# Editing a minibinder against riboflavin kinase

The target is riboflavin kinase from leotiomyceta.

Target sequence: MPPAIKEPRATIIGPASGPEAPYPLRLRGAVEKGFGRGSKQRPSPPSPSFPSLPSPESNHPPNPPKLGIPTANLPVTSAPWISTADSGVYFGWASLRLSSSHPSHPANDKDADEDAAELVPEERRKEGWRVFPMVMSIGYNPFYGNTLRSAEVHIMHSFPADFYGSQMALSILGYIRPEYDYVDKESLVKDIREDMAVAERSLEREAWRERRADGWLWGEEE

Starting binder: MKIKVYNVILKYAGIQVYTEDQIFFVSKSDVEFLSDDIVEFDLEDKNGDITHVIFDLKKGEQL

Predicted starting complex, target first:
Amino acid sequence: MPPAIKEPRATIIGPASGPEAPYPLRLRGAVEKGFGRGSKQRPSPPSPSFPSLPSPESNHPPNPPKLGIPTANLPVTSAPWISTADSGVYFGWASLRLSSSHPSHPANDKDADEDAAELVPEERRKEGWRVFPMVMSIGYNPFYGNTLRSAEVHIMHSFPADFYGSQMALSILGYIRPEYDYVDKESLVKDIREDMAVAERSLEREAWRERRADGWLWGEEE
Amino acid sequence: MKIKVYNVILKYAGIQVYTEDQIFFVSKSDVEFLSDDIVEFDLEDKNGDITHVIFDLKKGEQL
Repeated sequence: MPPAIKEPRATIIGPASGPEAPYPLRLRGAVEKGFGRGSKQRPSPPSPSFPSLPSPESNHPPNPPKLGIPTANLPVTSAPWISTADSGVYFGWASLRLSSSHPSHPANDKDADEDAAELVPEERRKEGWRVFPMVMSIGYNPFYGNTLRSAEVHIMHSFPADFYGSQMALSILGYIRPEYDYVDKESLVKDIREDMAVAERSLEREAWRERRADGWLWGEEE
Repeated sequence: MKIKVYNVILKYAGIQVYTEDQIFFVSKSDVEFLSDDIVEFDLEDKNGDITHVIFDLKKGEQL
């Protein structure tokens, strides 16, 4: 089935005054490697999968995704709203609590944003919390007969190392488009690149950028 | 033993892989494109046996 890009796509999402109900939608969990194989009896997010561990025939070292657009999988059971959310592509802010040894940890990366110093307590930044723009898809896991949701997050940052096991917090601020079926790589990648551009344009507006101050992104409870 | 694949659909988060017995989902991080039309991935059955798949998206057939 060919990609169904209906023209024109919105180039920016939502009003300049900021996100509207029901946003923000919030999700949190430890970053997991996605399905290394099609799951049959085990959900993809469970801790028993060690896809980064080498094996004689099926080893998969930690590496960037093969599509050139890195993604992170989050456990779908951590958010009650997700069961009724529309399938499709969303955007917003993502925060990672990076280990002190990770090259992208704020103490290790001279390019870590200085804007966060005004938005985030110093102790949280020292713990490794760092905020990024993101796009994500919400869909269904076919292993559970399409009744269990799945979430795949692309953090819009170039990471020099993987971050599996890091805590991730999401503040989801808008919906870009429904999910489409693709029959070739070029069409899929083109749409994902446009999604990232839409997210970037949308998030750079003042009322959207200020949502980086959401305490949820820095480990606070709601 | 070997899992026969007769269709693959690309999604944002990965691929849906259609076989005789079930539909598998493989995350995009575990899919490799050998070309714009050729995709490579592994499927694990209930016994833990691995089937390595190369699939031609244009022809709609497993290679």

Every structure and binding effect below is a computed estimate, presumably reasonable but never measured.

## Mutant 1: Glu32→Asp and Ile50→Lys

Glu32→Asp shortens an acid in the binder's fourth strand, and Ile50→Lys adds a charge to its sixth. The starting design, our baseline, cannot be reliably placed on the target, so the old contacts are unknown. With these edits, the binder is predicted to grip about the same. Its placement stays uncertain, and neither edit is kept.

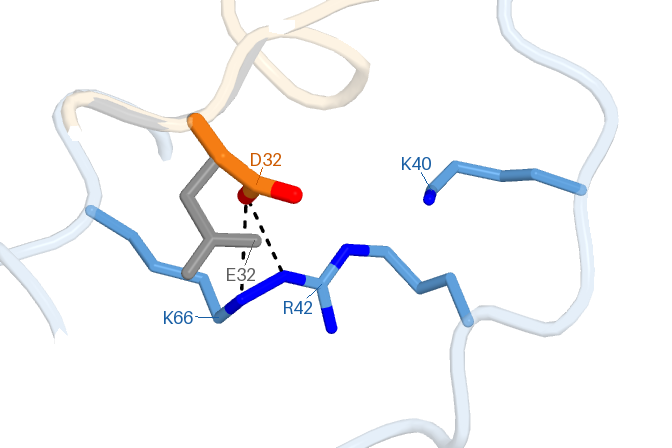
Glu32→Asp near target Lys40, Arg42 and Lys66, with the old binder overlaid on the new pose (old side chain gray, new orange, target residues blue). In every panel, a dashed line is a polar contact in that particular model; the text follows the consensus of the predictions, so the two can differ.

## Mutant 2: Leu10→Tyr and Glu32→Asp

Leu10→Tyr puts an aromatic ring on the binder's first strand, alongside Glu32→Asp. Neither old residue has known partners. Modeled engagement of the target wanes. No dependable pose emerges to explain why, and both edits are dropped.

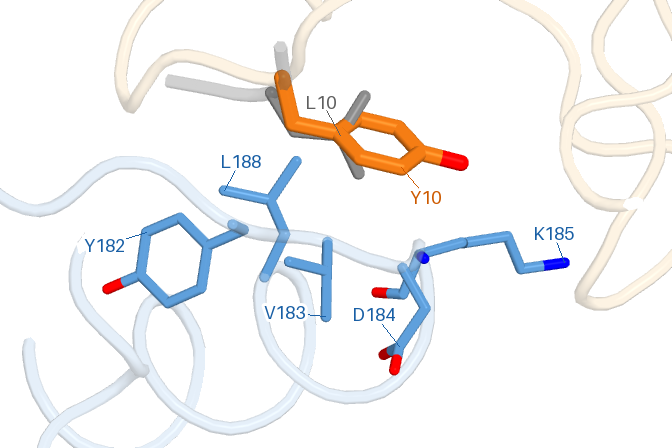
Leu10→Tyr beside target Tyr182, Asp184 and Leu188.

## Mutant 3: Ser27→Arg

Ser27→Arg replaces a small third-strand residue, whose contacts are unknown, with a long, positive one. In a word, the prediction is neutral. The binder still has no clear placement, and serine stays.

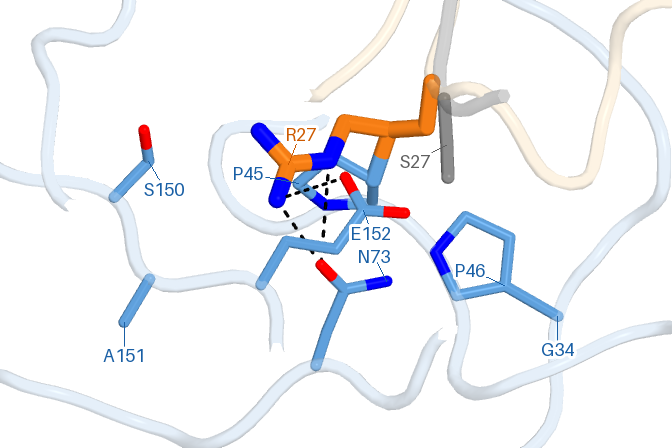
Ser27→Arg near target Gly34, Asn73 and Glu152.

## Mutant 4: Leu10→Trp and Val31→Trp

Modeled here are Leu10→Trp in the first strand and Val31→Trp in a loop, both at sites without established contacts. They appear to impair predicted binding and are discarded. Two bulky rings may be hard to accommodate, but there is no trustworthy pose to check.

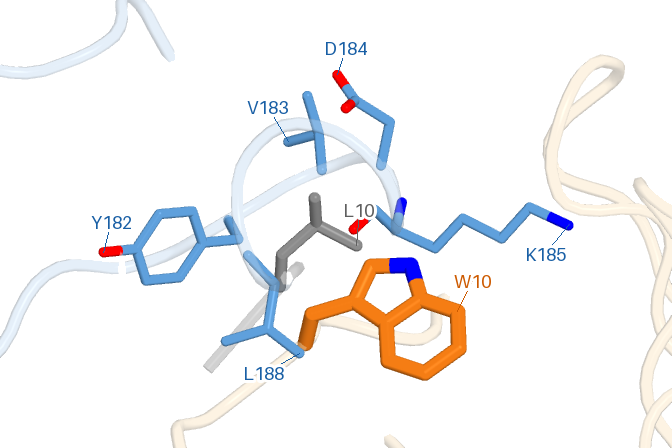
Leu10→Trp beside target Tyr182, Lys185 and Leu188.

## Mutant 5: Tyr12→Leu and Lys46→Trp

Tyr12→Leu and Lys46→Trp make two binder loop positions, their partners unknown, less polar. Against the baseline, computed binding is a tie. Placement remains unresolved, so neither edit can be interpreted, and neither is kept.

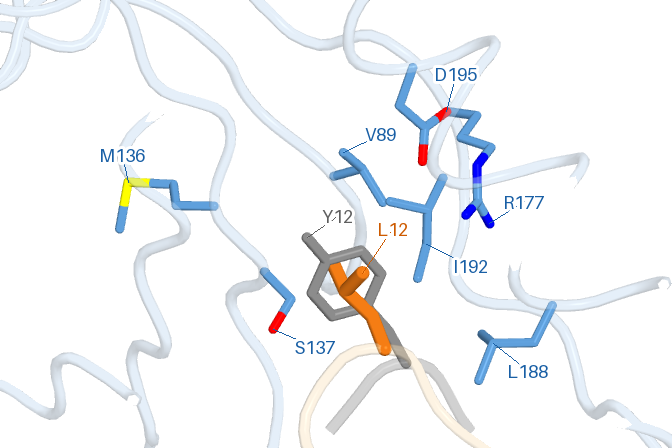
Tyr12→Leu among target Val89, Ser137 and Ile192.

## Mutant 6: Asp36→Asn

Asp36→Asn removes a negative charge from a binder loop while preserving side-chain size. The aspartate has no assignable contacts. On evaluation, this mutant is predicted to bind more strongly than the baseline, and replaces it.

A credible pose now appears. Binder Asn36 rests against target Asp184 and Glu186, forms a backbone-to-backbone hydrogen bond with target Lys185, and also hydrogen-bonds to the backbone of Lys185 and Glu186. A neutral amide probably settles between the two acids more easily than a third acid would.

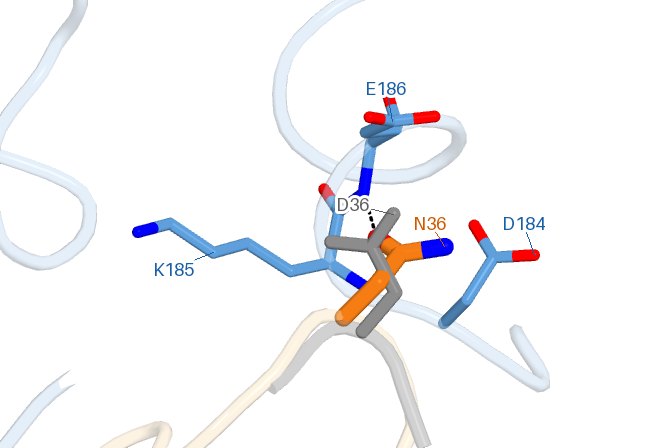
Asp36→Asn at target Asp184, Lys185 and Glu186, with the old binder overlaid on the new pose.

## Mutant 7: Asp42→Gly

Asp42→Gly strips the side chain from a fifth-strand residue with no consistent target contact. With this edit, the expected grip is about the same. Gly42 gains a backbone hydrogen bond with target Ser39, and binder Phe25 meets target Phe35. Glycine's flexibility in a strand may offset these gains. The baseline stands.

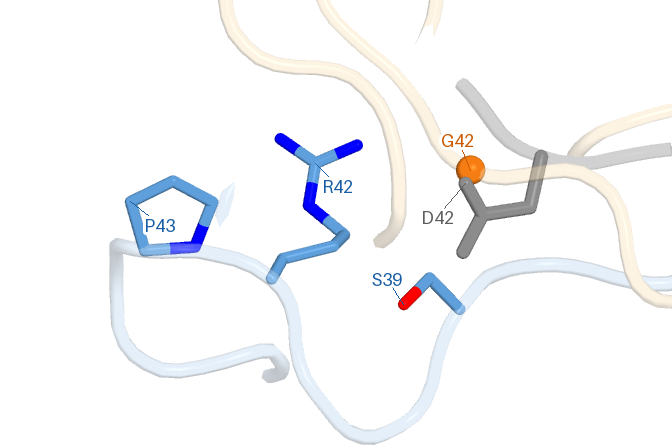
Asp42→Gly near target Ser39, Arg42 and Pro43.

## Mutant 8: Ile9→Ser and Phe33→Met

Ile9→Ser shrinks a first-strand residue lying against target Asp181, and Phe33→Met removes a fourth-strand ring touching target Leu67 and Lys185. Predicted engagement weakens, so the pair is dropped. The binder can no longer be placed reliably. Lost nonpolar packing is a plausible cause, though either edit could be responsible.

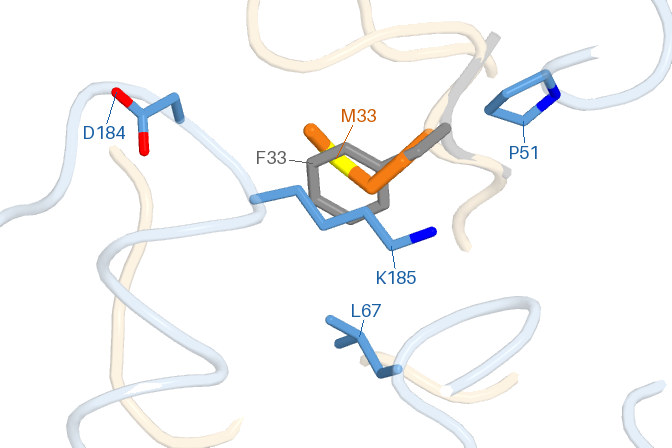
Phe33→Met near target Leu67 and Lys185, with the mutant overlaid on the earlier pose.

## Mutant 9: Ile23→Thr and Phe33→Glu

Ile23→Thr alters a third-strand residue that grazes target Pro142, while Phe33→Glu replaces the ring against target Leu67 and Lys185 with an acid. The one-word forecast is worse, and neither edit is kept.

Thr23 has no lasting contact. Glu33 touches target Leu67, hydrogen-bonds to its backbone and forms a salt bridge with Lys185. However, the binder shifts, gaining contacts with target Phe35 and Lys66 while its Asn36 loses packing against Asp184 and hydrogen bonds to Lys185. The new interactions may not repay the disturbance of that anchor.

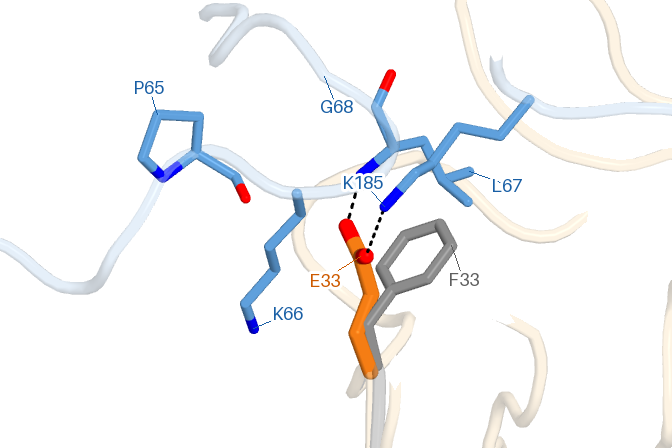
Phe33→Glu near target Lys66, Leu67 and Lys185, with the old binder overlaid on the new pose.

## Mutant 10: Ala13→Glu and Phe33→Tyr

Ala13→Glu enlarges a loop residue that brushes target Ser137 and Glu152. Phe33→Tyr adds a hydroxyl to the ring touching target Leu67 and Lys185. As modeled, the pair appears to impair binding severely, and it is discarded. No reliable pose survives. Glu13 might crowd and repel target Glu152, but the tyrosine's share is unknown.

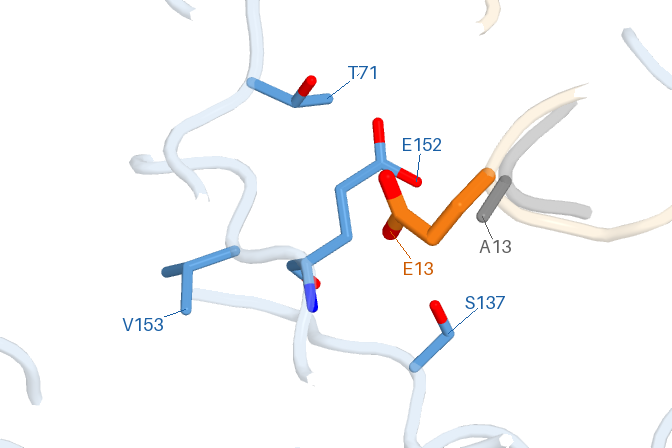
Ala13→Glu near target Ser137 and Glu152, with the mutant overlaid on the earlier pose.

## Mutant 11: Lys28→Leu

Lys28→Leu makes a binder loop residue nonpolar. The lysine leans on target Leu67 and forms a salt bridge with Glu152. In predicted binding, the advantage goes to the mutant, which becomes the baseline.

Leu28 touches both Leu67 and Leu188 of the target, suggesting that covering this greasy patch is worth more than the salt bridge. Elsewhere, binder Tyr12 reaches target Arg177 and binder Asn36 hydrogen-bonds to target Asp184, while binder Leu57 leaves target Val183.

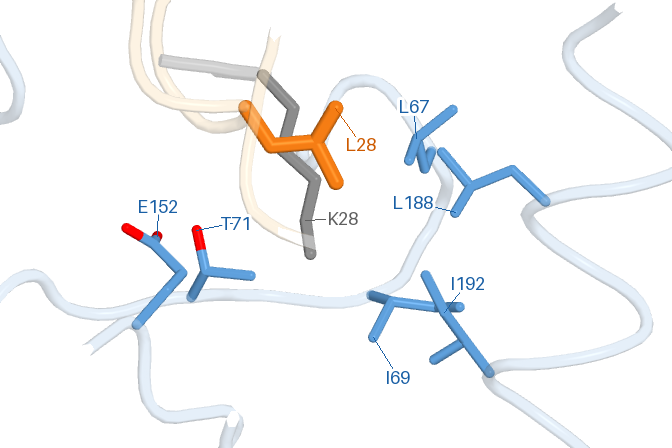
Lys28→Leu among target Leu67, Glu152 and Leu188.

## Mutant 12: Ser27→Arg and Asp37→Ala

Ser27→Arg returns, now with the loop edit Asp37→Ala. The serine touches target Gly34 and hydrogen-bonds with Glu152 and the Phe35 backbone, while the aspartate sits near the like charge of target Asp184. This mutant is computed to bind more strongly than the baseline, and both edits carry forward.

Arg27 lies against target Asn73 and forms a salt bridge with Glu152. Ala37 only skims target Val183 and Asp184, but binder Leu57 now meets the former and Lys58 meets both. Binder Leu28 loses target Leu188, and Asn36 loses its hydrogen bond to target Asp184. Better charge matching probably helps. Arginine alone was neutral in the starting design, so the gain may come from alanine, or from arginine in its new setting.

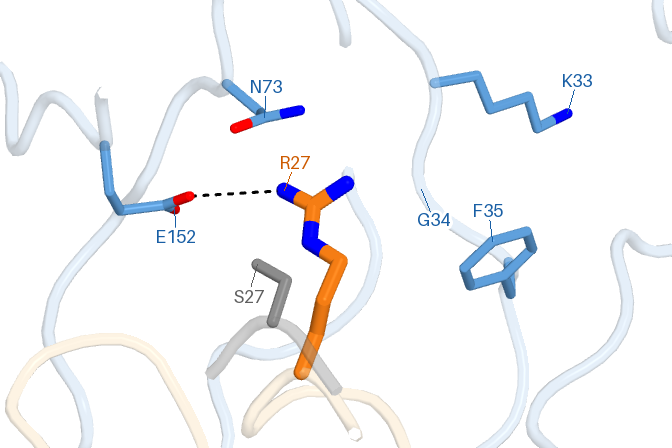
Ser27→Arg near target Phe35, Asn73 and Glu152.

## Mutant 13: Glu44→Gln

Glu44→Gln neutralizes a fifth-strand acid with no persistent target partner. With it, the binder's modeled grip is about the same. Glutamine finds no partner either, which likely explains the indifference, and the edit is left behind.

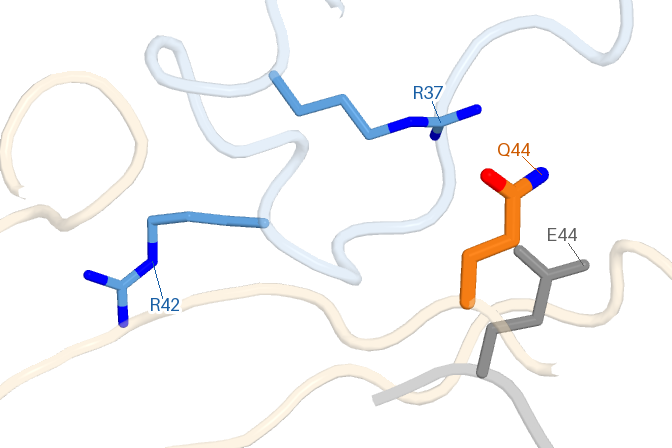
Glu44→Gln with target Arg37 and Arg42.

## Mutant 14: Ala37→Asn

Ala37→Asn puts an amide where the loop alanine lightly touches target Val183 and Asp184. Predicted engagement persists essentially unchanged, so alanine stays. Asn37 hydrogen-bonds to the backbone of target Val183, but binder Lys58 loses its packing against both target residues, and Leu10 against Asp184. The gain and losses may cancel.

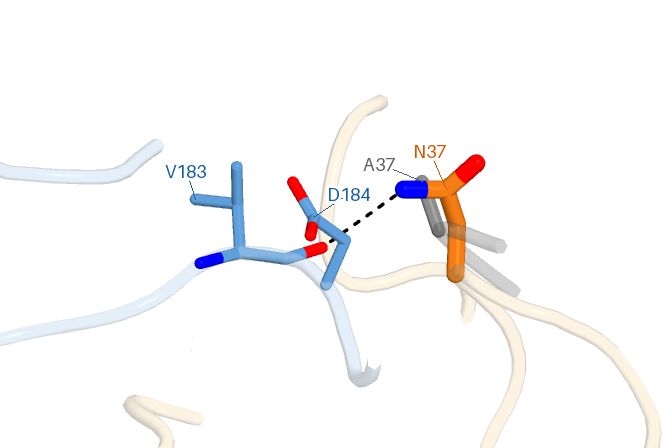
Ala37→Asn beside target Val183 and Asp184.

## Mutant 15: Ser29→Glu and Asp30→Gln

Ser29→Glu and Asp30→Gln move a negative charge one step along a binder loop. The serine grazes target Lys66, and the aspartate rests on target Phe35. Summed up in a word, predicted binding is better, and both edits join the baseline.

Glu29 only brushes target Phe35, Lys66 and Thr71, while Gln30 stays against Phe35. These similar contacts do not clearly explain the gain. Perhaps the relocated acid suits the lysine, or the amide suits the ring.

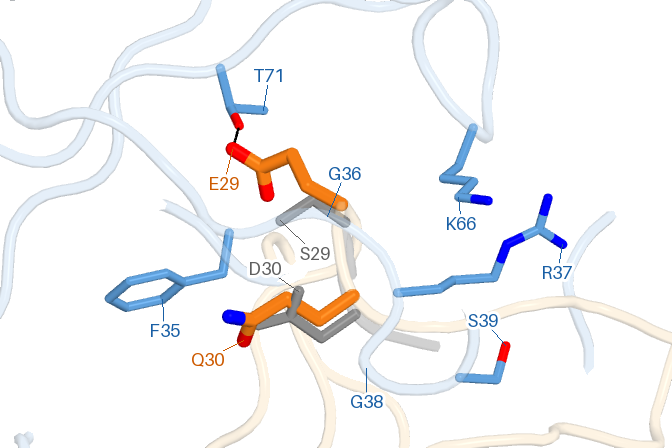
Ser29→Glu and Asp30→Gln near target Phe35, Lys66 and Thr71.

## Mutant 16: Asn36→Lys and Ala37→Asp

Asn36→Lys replaces the amide bonded to the target backbone at Lys185 and Glu186. Ala37→Asp charges its neighbor, which skims target Val183 and Asp184. In the model, the pair appears to impair binding greatly, and it is rejected.

Lys36 makes only glancing contacts, without the hydrogen bonds, and Asp37 sits close to target Asp184. Binder Gln30 and Lys58 lose packing, although Leu28 regains target Leu188. Lost anchoring and renewed repulsion could both contribute.

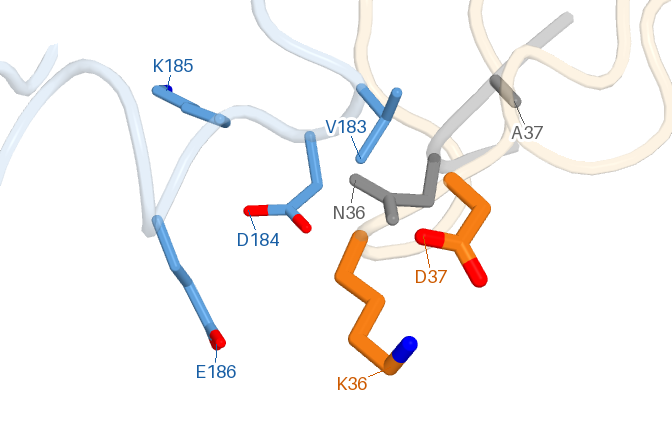
Asn36→Lys and Ala37→Asp along target Val183 to Glu186.

## Mutant 17: Glu32→Asp

Glu32→Asp, now alone, shortens the fourth-strand acid that pairs with target Lys66. Mutant versus baseline is a predicted draw, and glutamate stays. Asp32 preserves the salt bridge, though binder Gln30 slips off target Phe35. Either length of acid seems adequate here.

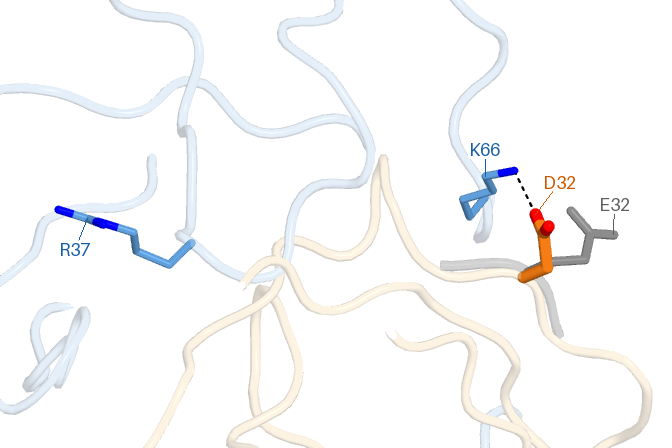
Glu32→Asp near target Arg37 and Lys66.

## Mutant 18: Arg27→Ser and Asn36→Asp

Arg27→Ser and Asn36→Asp restore two starting residues. In the baseline, the arginine hydrogen-bonds to target Thr71 and pairs with Glu152, while the asparagine holds target Asp184 through Glu186. This mutant is expected to bind more weakly than the baseline and is set aside.

Ser27 merely grazes target Phe35. Asp36 retains some hydrogen bonds to the target backbone but puts its charge beside Asp184 and Glu186. That repulsion, the missing salt bridge, or both may account for the decline.

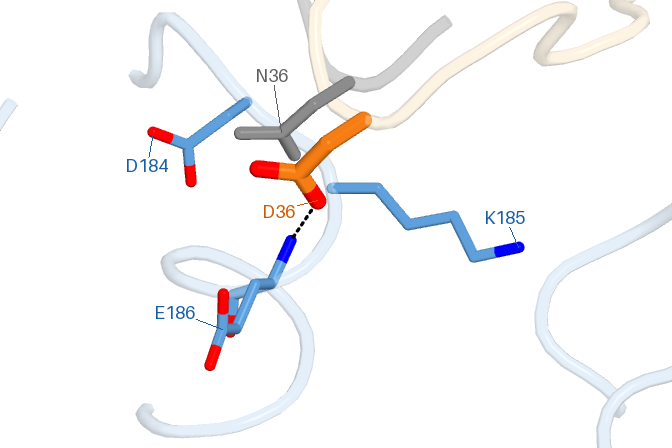
Asn36→Asp at target Asp184, Lys185 and Glu186.

## The resulting design

The best design is mutant 15, which carries Ser27→Arg, Lys28→Leu, Ser29→Glu, Asp30→Gln, Asp36→Asn and Asp37→Ala. Its predicted binding is far better than the starting design's, and its interface is modeled with confidence.

Final binder: MKIKVYNVILKYAGIQVYTEDQIFFVRLEQVEFLSNAIVEFDLEDKNGDITHVIFDLKKGEQL

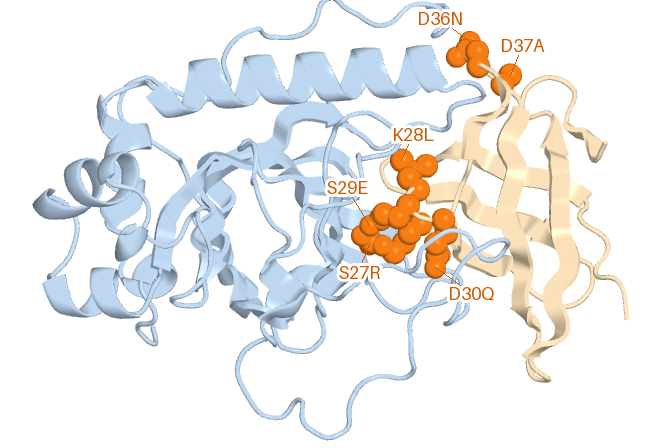
The final complex, with the target pale blue, the binder pale orange and side chains that differ from the start as orange spheres.

## What this target wants from a binder

The predictions favor neutral residues at binder positions 36 and 37, facing target Asp184 and Glu186. Asparagine at 36 supplies hydrogen bonds to the target backbone, while alanine and asparagine serve about equally at 37. They also favor leucine at 28, against target Leu67. Only the gains at 28 and 36 are isolated by single edits.

Paired edits support arginine at 27, opposite target Glu152, and glutamate and glutamine at 29 and 30, near target Lys66 and Phe35. Either acid at 32 can pair with Lys66.

Unchanged residues carry much of the modeled interface. Binder Ile9 and Lys11 meet target Asp181, and binder Leu10 pairs backbones with target Tyr182 while touching Leu188. Binder Tyr12 nestles among target Val89, Ser137, His154 and Ile192. Binder Gln16, Ile23 and Phe25 cover target Pro142, and binder Leu57 and Lys58 cover target Val183, with the lysine also pairing with Asp184.

The predictions argue against acids at 36 and 37. They also caution against lysine at 36, glutamate at 13, serine at 9, large aromatics at 10 and replacing Phe33, although each of these was tried only alongside another edit.